# Editing a minibinder against MntR

MntR is a bacterial transcriptional regulator that senses manganese. The site considered here was a largely helical surface of the protein, mixing aromatic and aliphatic side chains with polar and charged ones. All the structures and effects on binding described here were computed, and none was measured.

Target sequence: MSKSLEDYLEAIHRQVQASGGARVVDIAHVLGVKMPSVNNAVRELATLGLIEYTPYQQIHLTPEGGRRAAEIFYRHTTLKTFLLSIGVSESNAESDACAMEHVLSAETLQRLAAATPRMRPPSDTGDPA

Starting binder, 89 residues: GGSPEDREILRLLKKLLREFKKFVEAVRKAIEEMKKIIKELIEIAEEAGEEEDVRRLRVIRTMLDTQLAPLYIEKYDIALLVEKYKRRV

Structure prediction before any mutation:
């Protein structure tokens, strides 16, 4: 599945979790794209069996589509958490996670997740007691 | 079609999916409430110049999503098992 289709699927999943369904207009707004682009992506996702959609109705995830979207969400949040934990700014962490999540192997992601500290350790330069 | 065992498995998987959906939704709502609190904490900490606390809070906020994502994956795995047994019966 292409990088842009994954972005659409992730956006659909987010809307479905928030409100039980996703509308084409809301997806266009969130992704900053025009309605025809969303309609094209939605048709392709439906052809792939990842969503169920009837024009002018809400978009719903199939179980396979939902699983795929949840995996993308996990990759995104894992990468963003790692980047924030090493001191990357919020905006760069978000944009870099979006770019990286489509190219990393599962092994690399697992190693990054394992390397992510839950708490920042104290400084070696004389952290006070 | 399908065996009596397949029909009973399907019945129980449907019950499991319904309960698991309730569980995931409760977790999602709790995380949303925690994120609202974290947003307020970050705003106050930024105004107070507590840069390290802001950084920690941002990491905590995204870590909440890393806890939620596996639950979504598990929910959809159960849903896929339901689909498998629906095709048998």
């Amino acid at each position: 599945m292409s990088k842009s289709l994954e972005d659409y699927l992730e956006a659909i999943h987010r809307q479905v979790q928030a409100s039980g369904g996703a509308r084409v207009v809301d997806i266009a707004h969130v992704l900053g794209v025009k309605m025809p682009s969303v309609n094209n992506a939605v048709r392709e996702l439906a052809t792939l069996g990842l969503i169920e959609y009837t024009p002018y109705q809400q978009i719903h995830l199939t179980p396979e589509g939902g699983r795929r979207a949840a995996e993308i969400f996990y990759r995104h949040t894992t990468l963003k958490t790692f980047l924030l934990s090493i001191g990357v700014s919020e905006s760069n962490a978000e944009s870099d996670a979006c770019a990286m999540e489509h190219v990393l192997s599962a092994e690399t992601l697992q190693r990054l997740a394992a390397a992510t500290p839950r708490m920042r350790p104290p400084s070696d330069t004389g952290d006070p007691a | 079609g399908g065996s009596p065992e397949d029909r009973e498995i399907l019945r129980l998987l449907k019950k499991l999916l319904r309960e698991f959906k309730k569980f995931v939704e409760a977790v999602r709502k709790a995380i949303e409430e925690m994120k609202k609190i974290i947003k307020e904490l970050i705003e106050i900490a930024e105004e107070a110049g507590e840069e390290e606390d802001v950084r920690r809070l941002r990491v905590i906020r995204t870590m909440l999503d890393t806890q939620l994502a596996p639950l979504y994956i598990e929910k959809y795995d159960i849903a896929l098992l339901v689909e498998k047994y629906k095709r048998r019966v």

The binder addressed the site almost entirely through its second helix. One end of that contact lay by the target's Leu84 and Glu90, the middle crossed Thr81, Thr77, Tyr74 and Phe73, and the other end reached Arg67 and Pro63. Each variant was made from the running best and compared with it.

## R28H and E52S

R28H with E52S was predicted to leave binding about the same, and the starting design remained the running best. On the binder's first helix, histidine lay against the target's Gln17 as arginine had, so that contact did not seem to need a long, charged side chain. Binder position 52 made no lasting contact as either glutamate or serine.

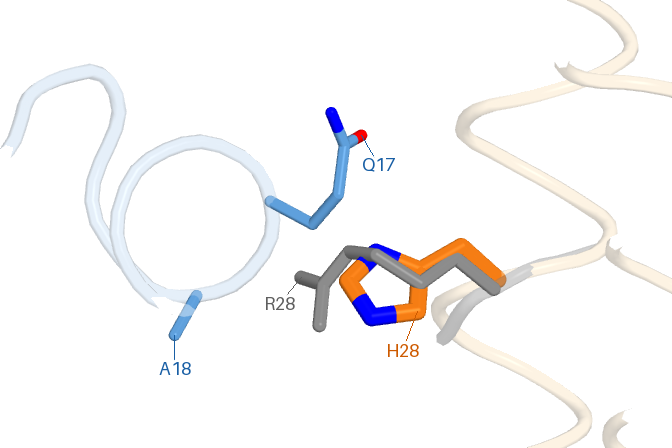
R28H beside the target's Gln17 and Ala18, with the old side chain gray, the new one orange and target residues blue. Throughout, dashed lines are the polar contacts of just the one model drawn; the description keeps to bonds found in a majority of the models.

## R55K and R56K

Swapping two arginines for lysines, R55K and R56K, made little difference to predicted binding and was not kept. The binder lost Arg55's hydrogen bond to the backbone of target Ser85, along with Arg56's glancing contact with target Arg120. Both contacts were apparently dispensable, at least with the positive charges preserved.

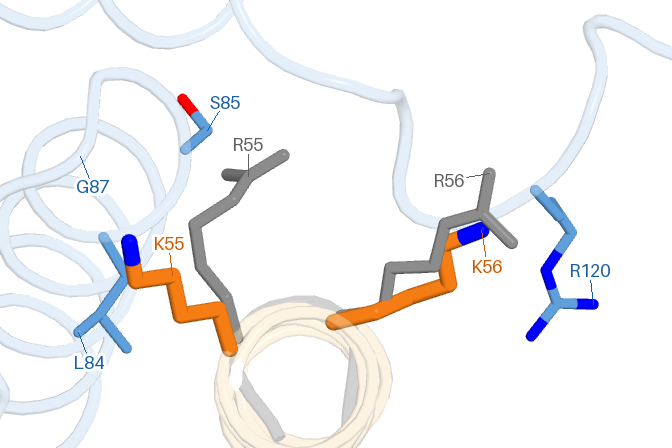
R55K and R56K with the target's Leu84, Ser85, Gly87 and Arg120.

## R55E and Y72W

The variant carrying R55E and Y72W was predicted to impair binding and was dropped. Glu55 reversed the charge and gave up the bond to target Ser85. Trp72 kept the tyrosine's contacts with target His13, Gln17 and Phe73 and added Ala70, but binder Ala69 lost touch with Phe73 and binder Leu80 with Arg67. The larger ring may have shifted the helix, although the charge reversal could also have been responsible.

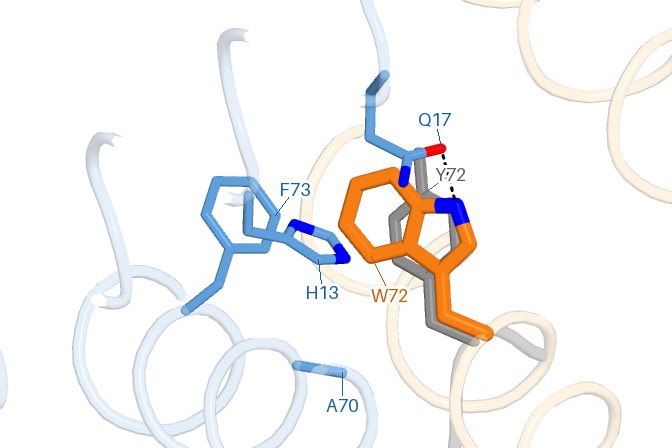
Y72W among the target's His13, Gln17, Ala70 and Phe73.

## R58E and A69H

R58E and A69H together were predicted to impair binding severely, and were discarded. The complex could not be modelled with confidence, so only the old contacts offered clues. Binder Arg58 had formed a salt bridge with target Glu90, which a glutamate would be expected to repel. Binder Ala69 had sat against target Phe73 and Tyr74, where a histidine ring might not fit.

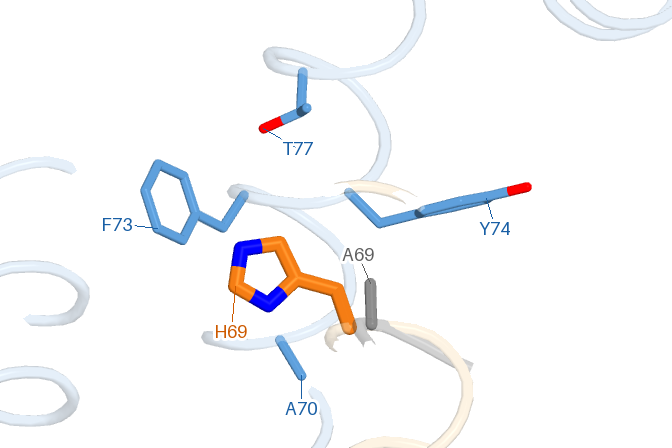
A69H with the target's Ala70, Phe73, Tyr74 and Thr77.

## Y76S and E83K

Predicted binding weakened with Y76S and E83K, and the pair was set aside. The binder's Tyr76 had spread across target His13, Pro63, Gly66, Arg67 and Ala70 while hydrogen bonding to Gln17. Serine reached only Arg67, touching it and bonding to its backbone. Lys83 gained a salt bridge to target Glu64, which seemingly could not make up for the missing ring.

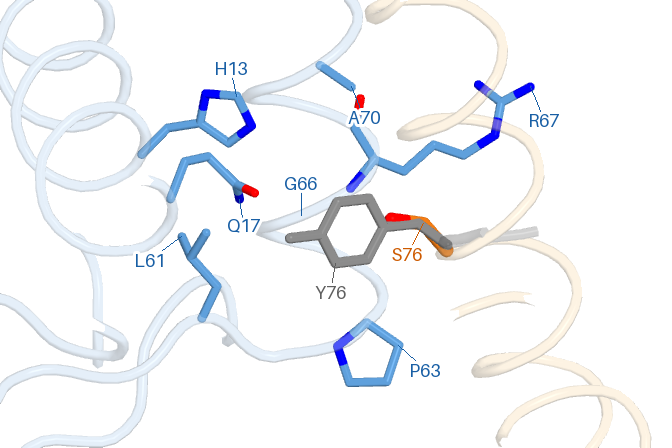
Y76S with the target's His13, Gln17, Pro63, Gly66, Arg67 and Ala70.

## M63W and D65E

M63W with D65E was also predicted to impair binding and went no further. Binder Met63 had rested on target Thr81 and Arg118, whereas tryptophan only grazed Thr81. Glu65 held on to target Thr77 but lost the aspartate's contact with Phe73. Nearby, binder Thr62 gained Thr77 but lost Leu84 and a hydrogen bond to Thr81, suggesting that the added bulk had disturbed the local fit.

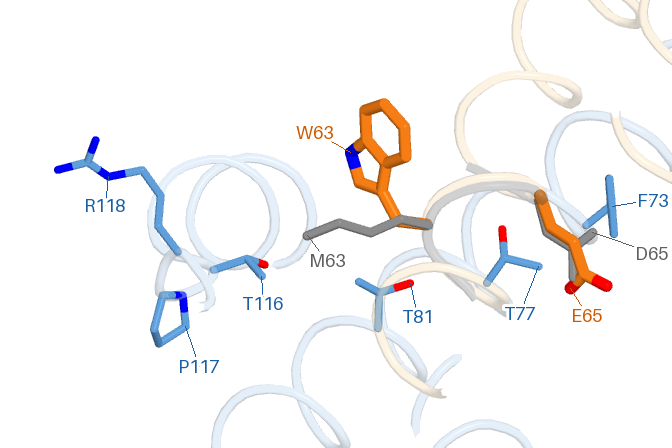
M63W and D65E near the target's Phe73, Thr77, Thr81 and Arg118.

## T62S and E83K

Combining T62S with E83K was predicted to improve binding, and this variant became the running best. Ser62 preserved the threonine's hydrogen bonds to target Thr81 while giving up its packing against Lys80 and Leu84. At binder position 83, a glutamate that had brushed target Pro63 became a lysine paired with Glu64. That charge match was plausibly helpful, but its share could not be separated from the serine's. The gain came even though binder Arg58 lost its salt bridge and Tyr76 some of its packing.

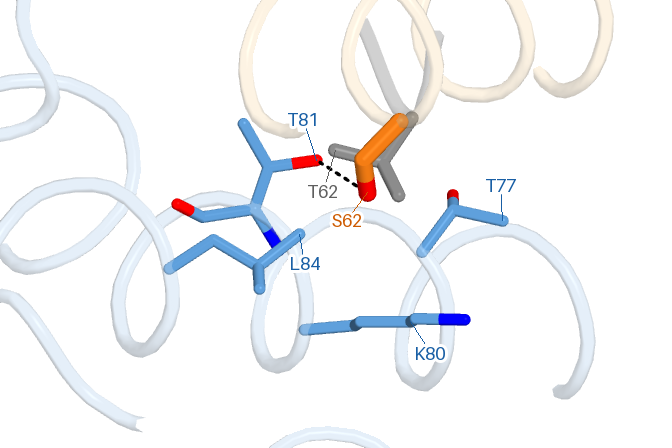
T62S with the target's Thr77, Lys80, Thr81 and Leu84.

## R58Y and K83E

R58Y and the reversion K83E left predicted binding essentially unchanged, so neither was adopted. Tyr58 lay against target Leu84 as well as Glu90, while Glu83 traded the salt bridge with target Glu64 for contact with Pro63. Either the new packing offset the lost charge pair, or neither mattered much.

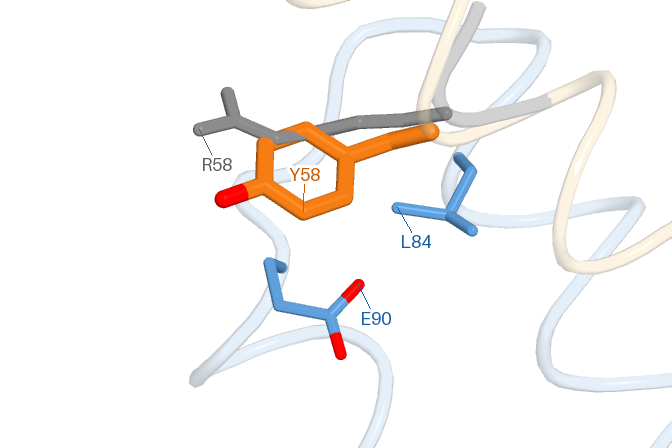
R58Y beside the target's Leu84 and Glu90.

## E19P and I60M

E19P and I60M were predicted to improve binding, and both passed into the new running best. Position 19, in the binder's first helix, had no persistent target contact before or after, and Met60 touched target Met119 as isoleucine had. The contacts did not explain the gain. A flexible methionine might fit better, or the proline might have altered the binder's own shape.

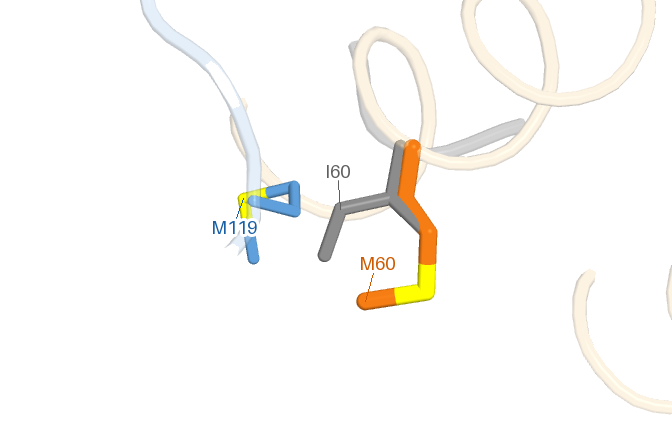
I60M beside the target's Met119.

## S62D and Y76W

With S62D and Y76W, predicted binding hardly moved, and the running best stood. Asp62 kept the backbone hydrogen bond to target Thr81, lost the other bond to it and formed a salt bridge with Lys80, though binder Arg61 now lay close to that same positive charge. Trp76 covered target Gly66 and Arg67 like the tyrosine and extended to Leu61 and Pro63. Another large aromatic ring thus seemed acceptable there.

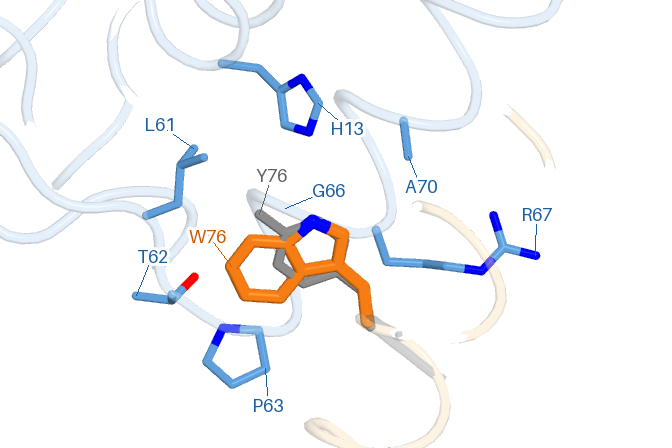
Y76W with the target's Leu61, Pro63, Gly66 and Arg67.

## M60L and A69L

The two leucine edits, M60L and A69L, were predicted to impair binding greatly and were rejected. Leu60 still met target Met119, and Leu69 still met Phe73 and Tyr74. However, binder Asp65 and Tyr72 both came away from Phe73, and Ser62 lost its backbone bond to target Thr81. This pattern suggested that the larger side chain at 69 was propping the helix away from the surface.

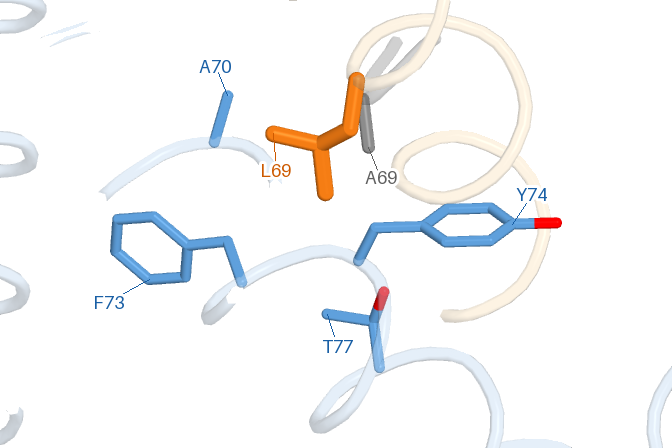
A69L with the target's Ala70, Phe73, Tyr74 and Thr77.

## I73E and Y76V

A large loss of predicted binding followed I73E and Y76V, and neither was retained. No reliable arrangement of the complex emerged. Binder Ile73 had rested on target Arg67, Ala70 and Glu71, with Tyr76 beside it on Gly66 and Arg67. Placing an acid near Glu71 while removing the ring probably undermined this whole patch.

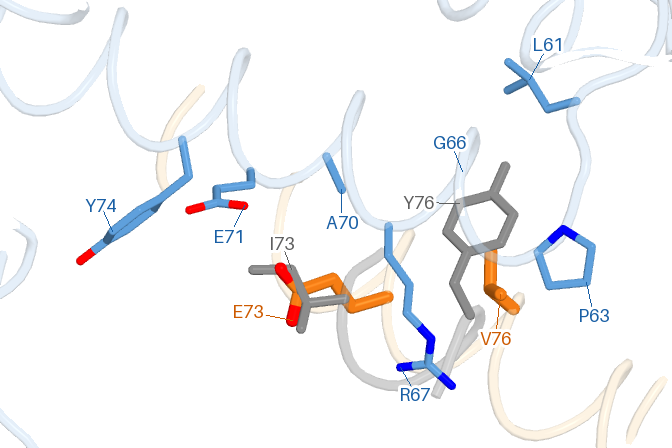
Y76V and I73E with the target's Pro63, Gly66, Arg67, Ala70 and Glu71.

## L80I and K83H

L80I with K83H had no appreciable effect on predicted binding and was not carried forward. Ile80 reproduced the leucine's contacts with target Pro63, Glu64 and Arg67. His83 only skimmed Pro63, giving up the salt bridge to Glu64. For a second time, a variant lacking that bridge had held its ground, which argued against its being essential.

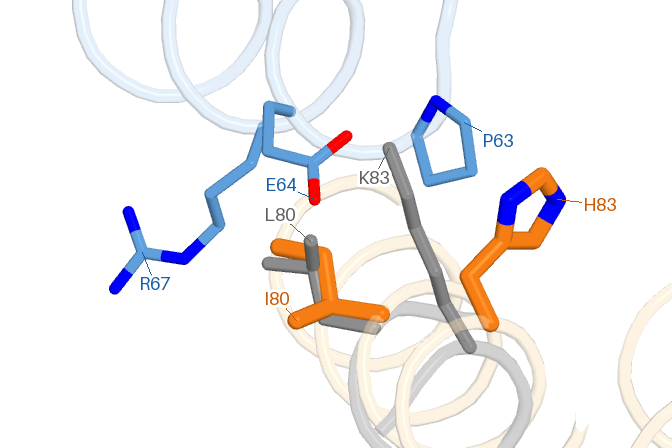
L80I and K83H with the target's Pro63, Glu64 and Arg67.

## R55Q and A69I

R55Q and A69I were predicted to impair binding sharply, leaving the running best in place. Gln55 hydrogen bonded to the backbone of target Leu84 and Val88, in a region arginine had only brushed. Ile69 added target Ala70 to its contacts with Phe73 and Tyr74. Yet binder Asp65 lost Thr77, Pro70 lost Tyr74, and Ser62 again lost its backbone bond to Thr81. As with leucine, crowding at 69 was the likelier cause, though it was never tested alone.

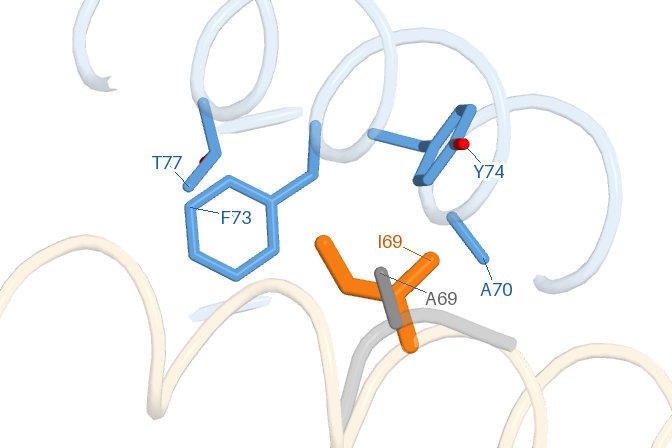
A69I with the target's Ala70, Phe73, Tyr74 and Thr77.

## Y76Q and A79V

The pair Y76Q and A79V was predicted to impair binding and was not taken up. Gln76 still touched target Gly66 and Arg67 and added a hydrogen bond to the backbone of Pro63, against which Val79 sat as alanine had. The contacts alone showed no clear defect. Still, every variant without an aromatic ring at binder position 76 had fared worse, hinting that its broad, flat face mattered.

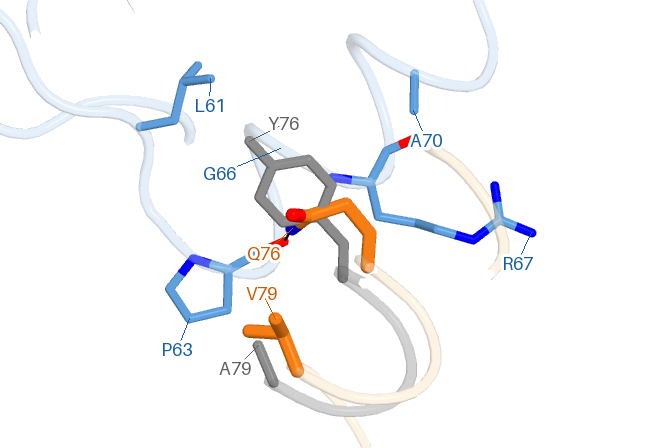
Y76Q and A79V with the target's Leu61, Pro63, Gly66, Arg67 and Ala70.

## L68N and I73E

Predicted binding fell steeply with L68N and I73E, and both were discarded. Asn68 came only lightly against target Gln17, where leucine had made no regular contact. Glu73 just grazed target Arg67 and Ala70 and no longer met Glu71, and binder Tyr72 lost Phe73. A carboxylate seemed a poor substitute for isoleucine's nonpolar surface, even with an arginine nearby.

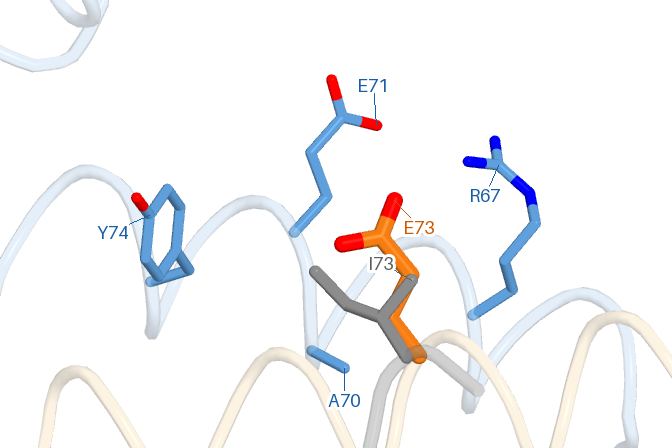
I73E with the target's Arg67, Ala70, Glu71 and Tyr74.

## I73E and D77Y

I73E together with D77Y was likewise predicted to impair binding severely, so the running best was unchanged. Glu73 had only marginal contact with target Ala70 and Glu71. Tyr77 found no stable partner, forfeiting the aspartate's salt bridge with target Arg67. I73E had now accompanied large losses with three different partners, making it the likely common cause and leaving the cost of D77Y uncertain.

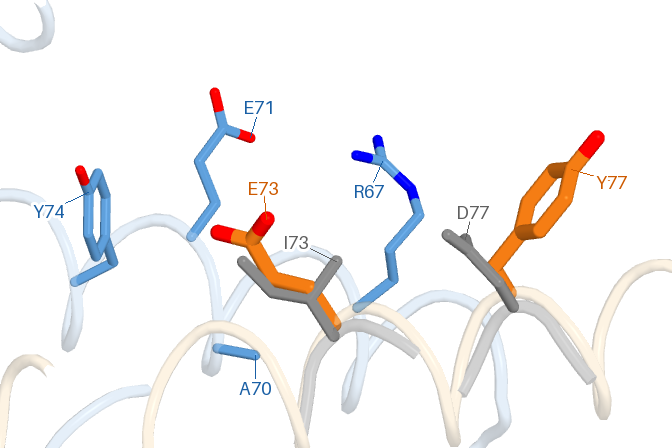
I73E and D77Y with the target's Arg67, Ala70, Glu71 and Tyr74.

## M63A and P70M

M63A and P70M were predicted to improve binding, giving a new running best. Ala63 kept only a light touch on target Thr81 and Arg118, and Met70 took over the proline's contact with Tyr74. Between them, binder Thr66 moved against Tyr74 and replaced its packing on Thr77 with a hydrogen bond, while Arg58 gained target Leu84. Proline lacks the amide hydrogen a regular helix needs, so removing it, trimming position 63, or both may have let the helix settle better.

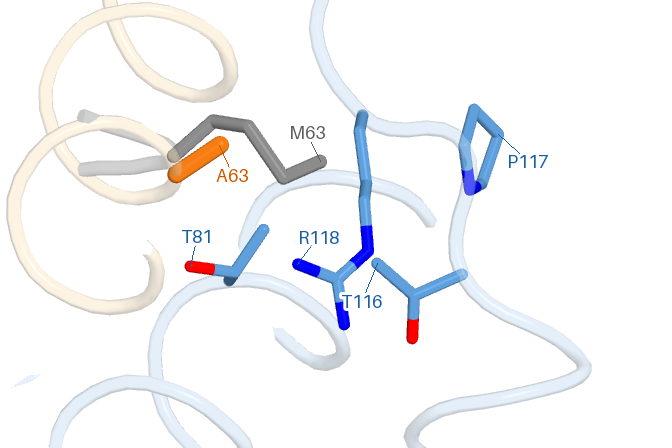
M63A with the target's Thr81, Thr116, Pro117 and Arg118.

## T66H and Y72T

T66H with Y72T was predicted to impair binding and was not kept. His66 touched target Tyr74, Thr77, Thr78 and Met119, and hydrogen bonded to Thr78 instead of Thr77. Thr72 reached only target Ala70, abandoning the tyrosine's contacts with His13, Gln17 and Phe73. Binder Met60 also lost Met119, and Tyr76 its bond to Gln17. Either the missing ring or the bulkier histidine could have been responsible.

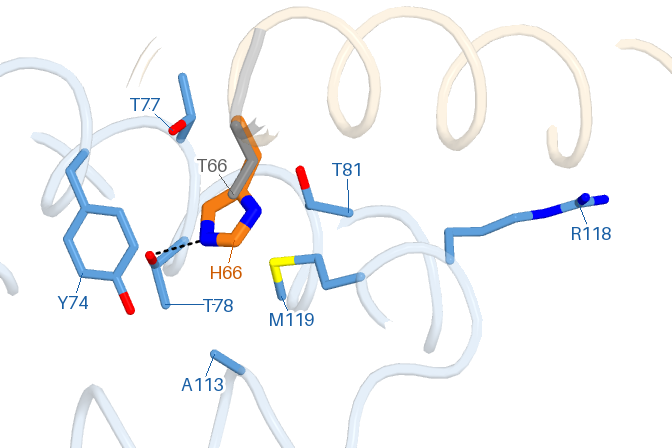
T66H with the target's Tyr74, Thr77, Thr78 and Met119.

## The final design and what MntR favors

The best design overall was the one produced by M63A and P70M, which also carried T62S, E83K, E19P and I60M. Its interface was modelled with confidence, and it was predicted to bind far better than the starting design.

Final binder: GGSPEDREILRLLKKLLRPFKKFVEAVRKAIEEMKKIIKELIEIAEEAGEEEDVRRLRVMRSALDTQLAMLYIEKYDIALLVKKYKRRV

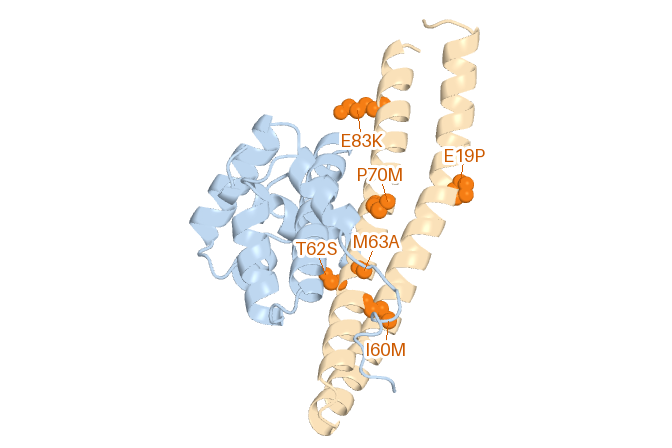
The final complex, with the target pale blue, the binder pale orange and the side chains that differ from the start as orange spheres.

Because edits came in pairs, preferences at single positions remained inferences. The predictions favored a helix lying close against the target's Phe73 and Tyr74, with a small alanine at binder position 69 and a nonpolar isoleucine at 73, over target Ala70. They favored tyrosine at 72, against target His13, Gln17 and Phe73, and a large aromatic ring at 76, over Gly66 and Arg67.

Around that core, the best model used the binder's Ser62 and Thr66 to hydrogen bond to target Thr81 and Thr77, with alanine at 63 and methionines at 60 and 70. Binder Arg61, Asp77 and Lys83 paired with target Glu90, Arg67 and Glu64, although Lys83 appeared replaceable, as did Arg28, Arg58 and Leu80.

The predictions weighed most heavily against bulk at binder position 69 and glutamate at 73. They also disfavored losing the ring at 76 and, less conclusively, replacing Tyr72 or enlarging positions 63 and 66. Extra contacts at an edited residue were a poor guide when its neighbors lost theirs.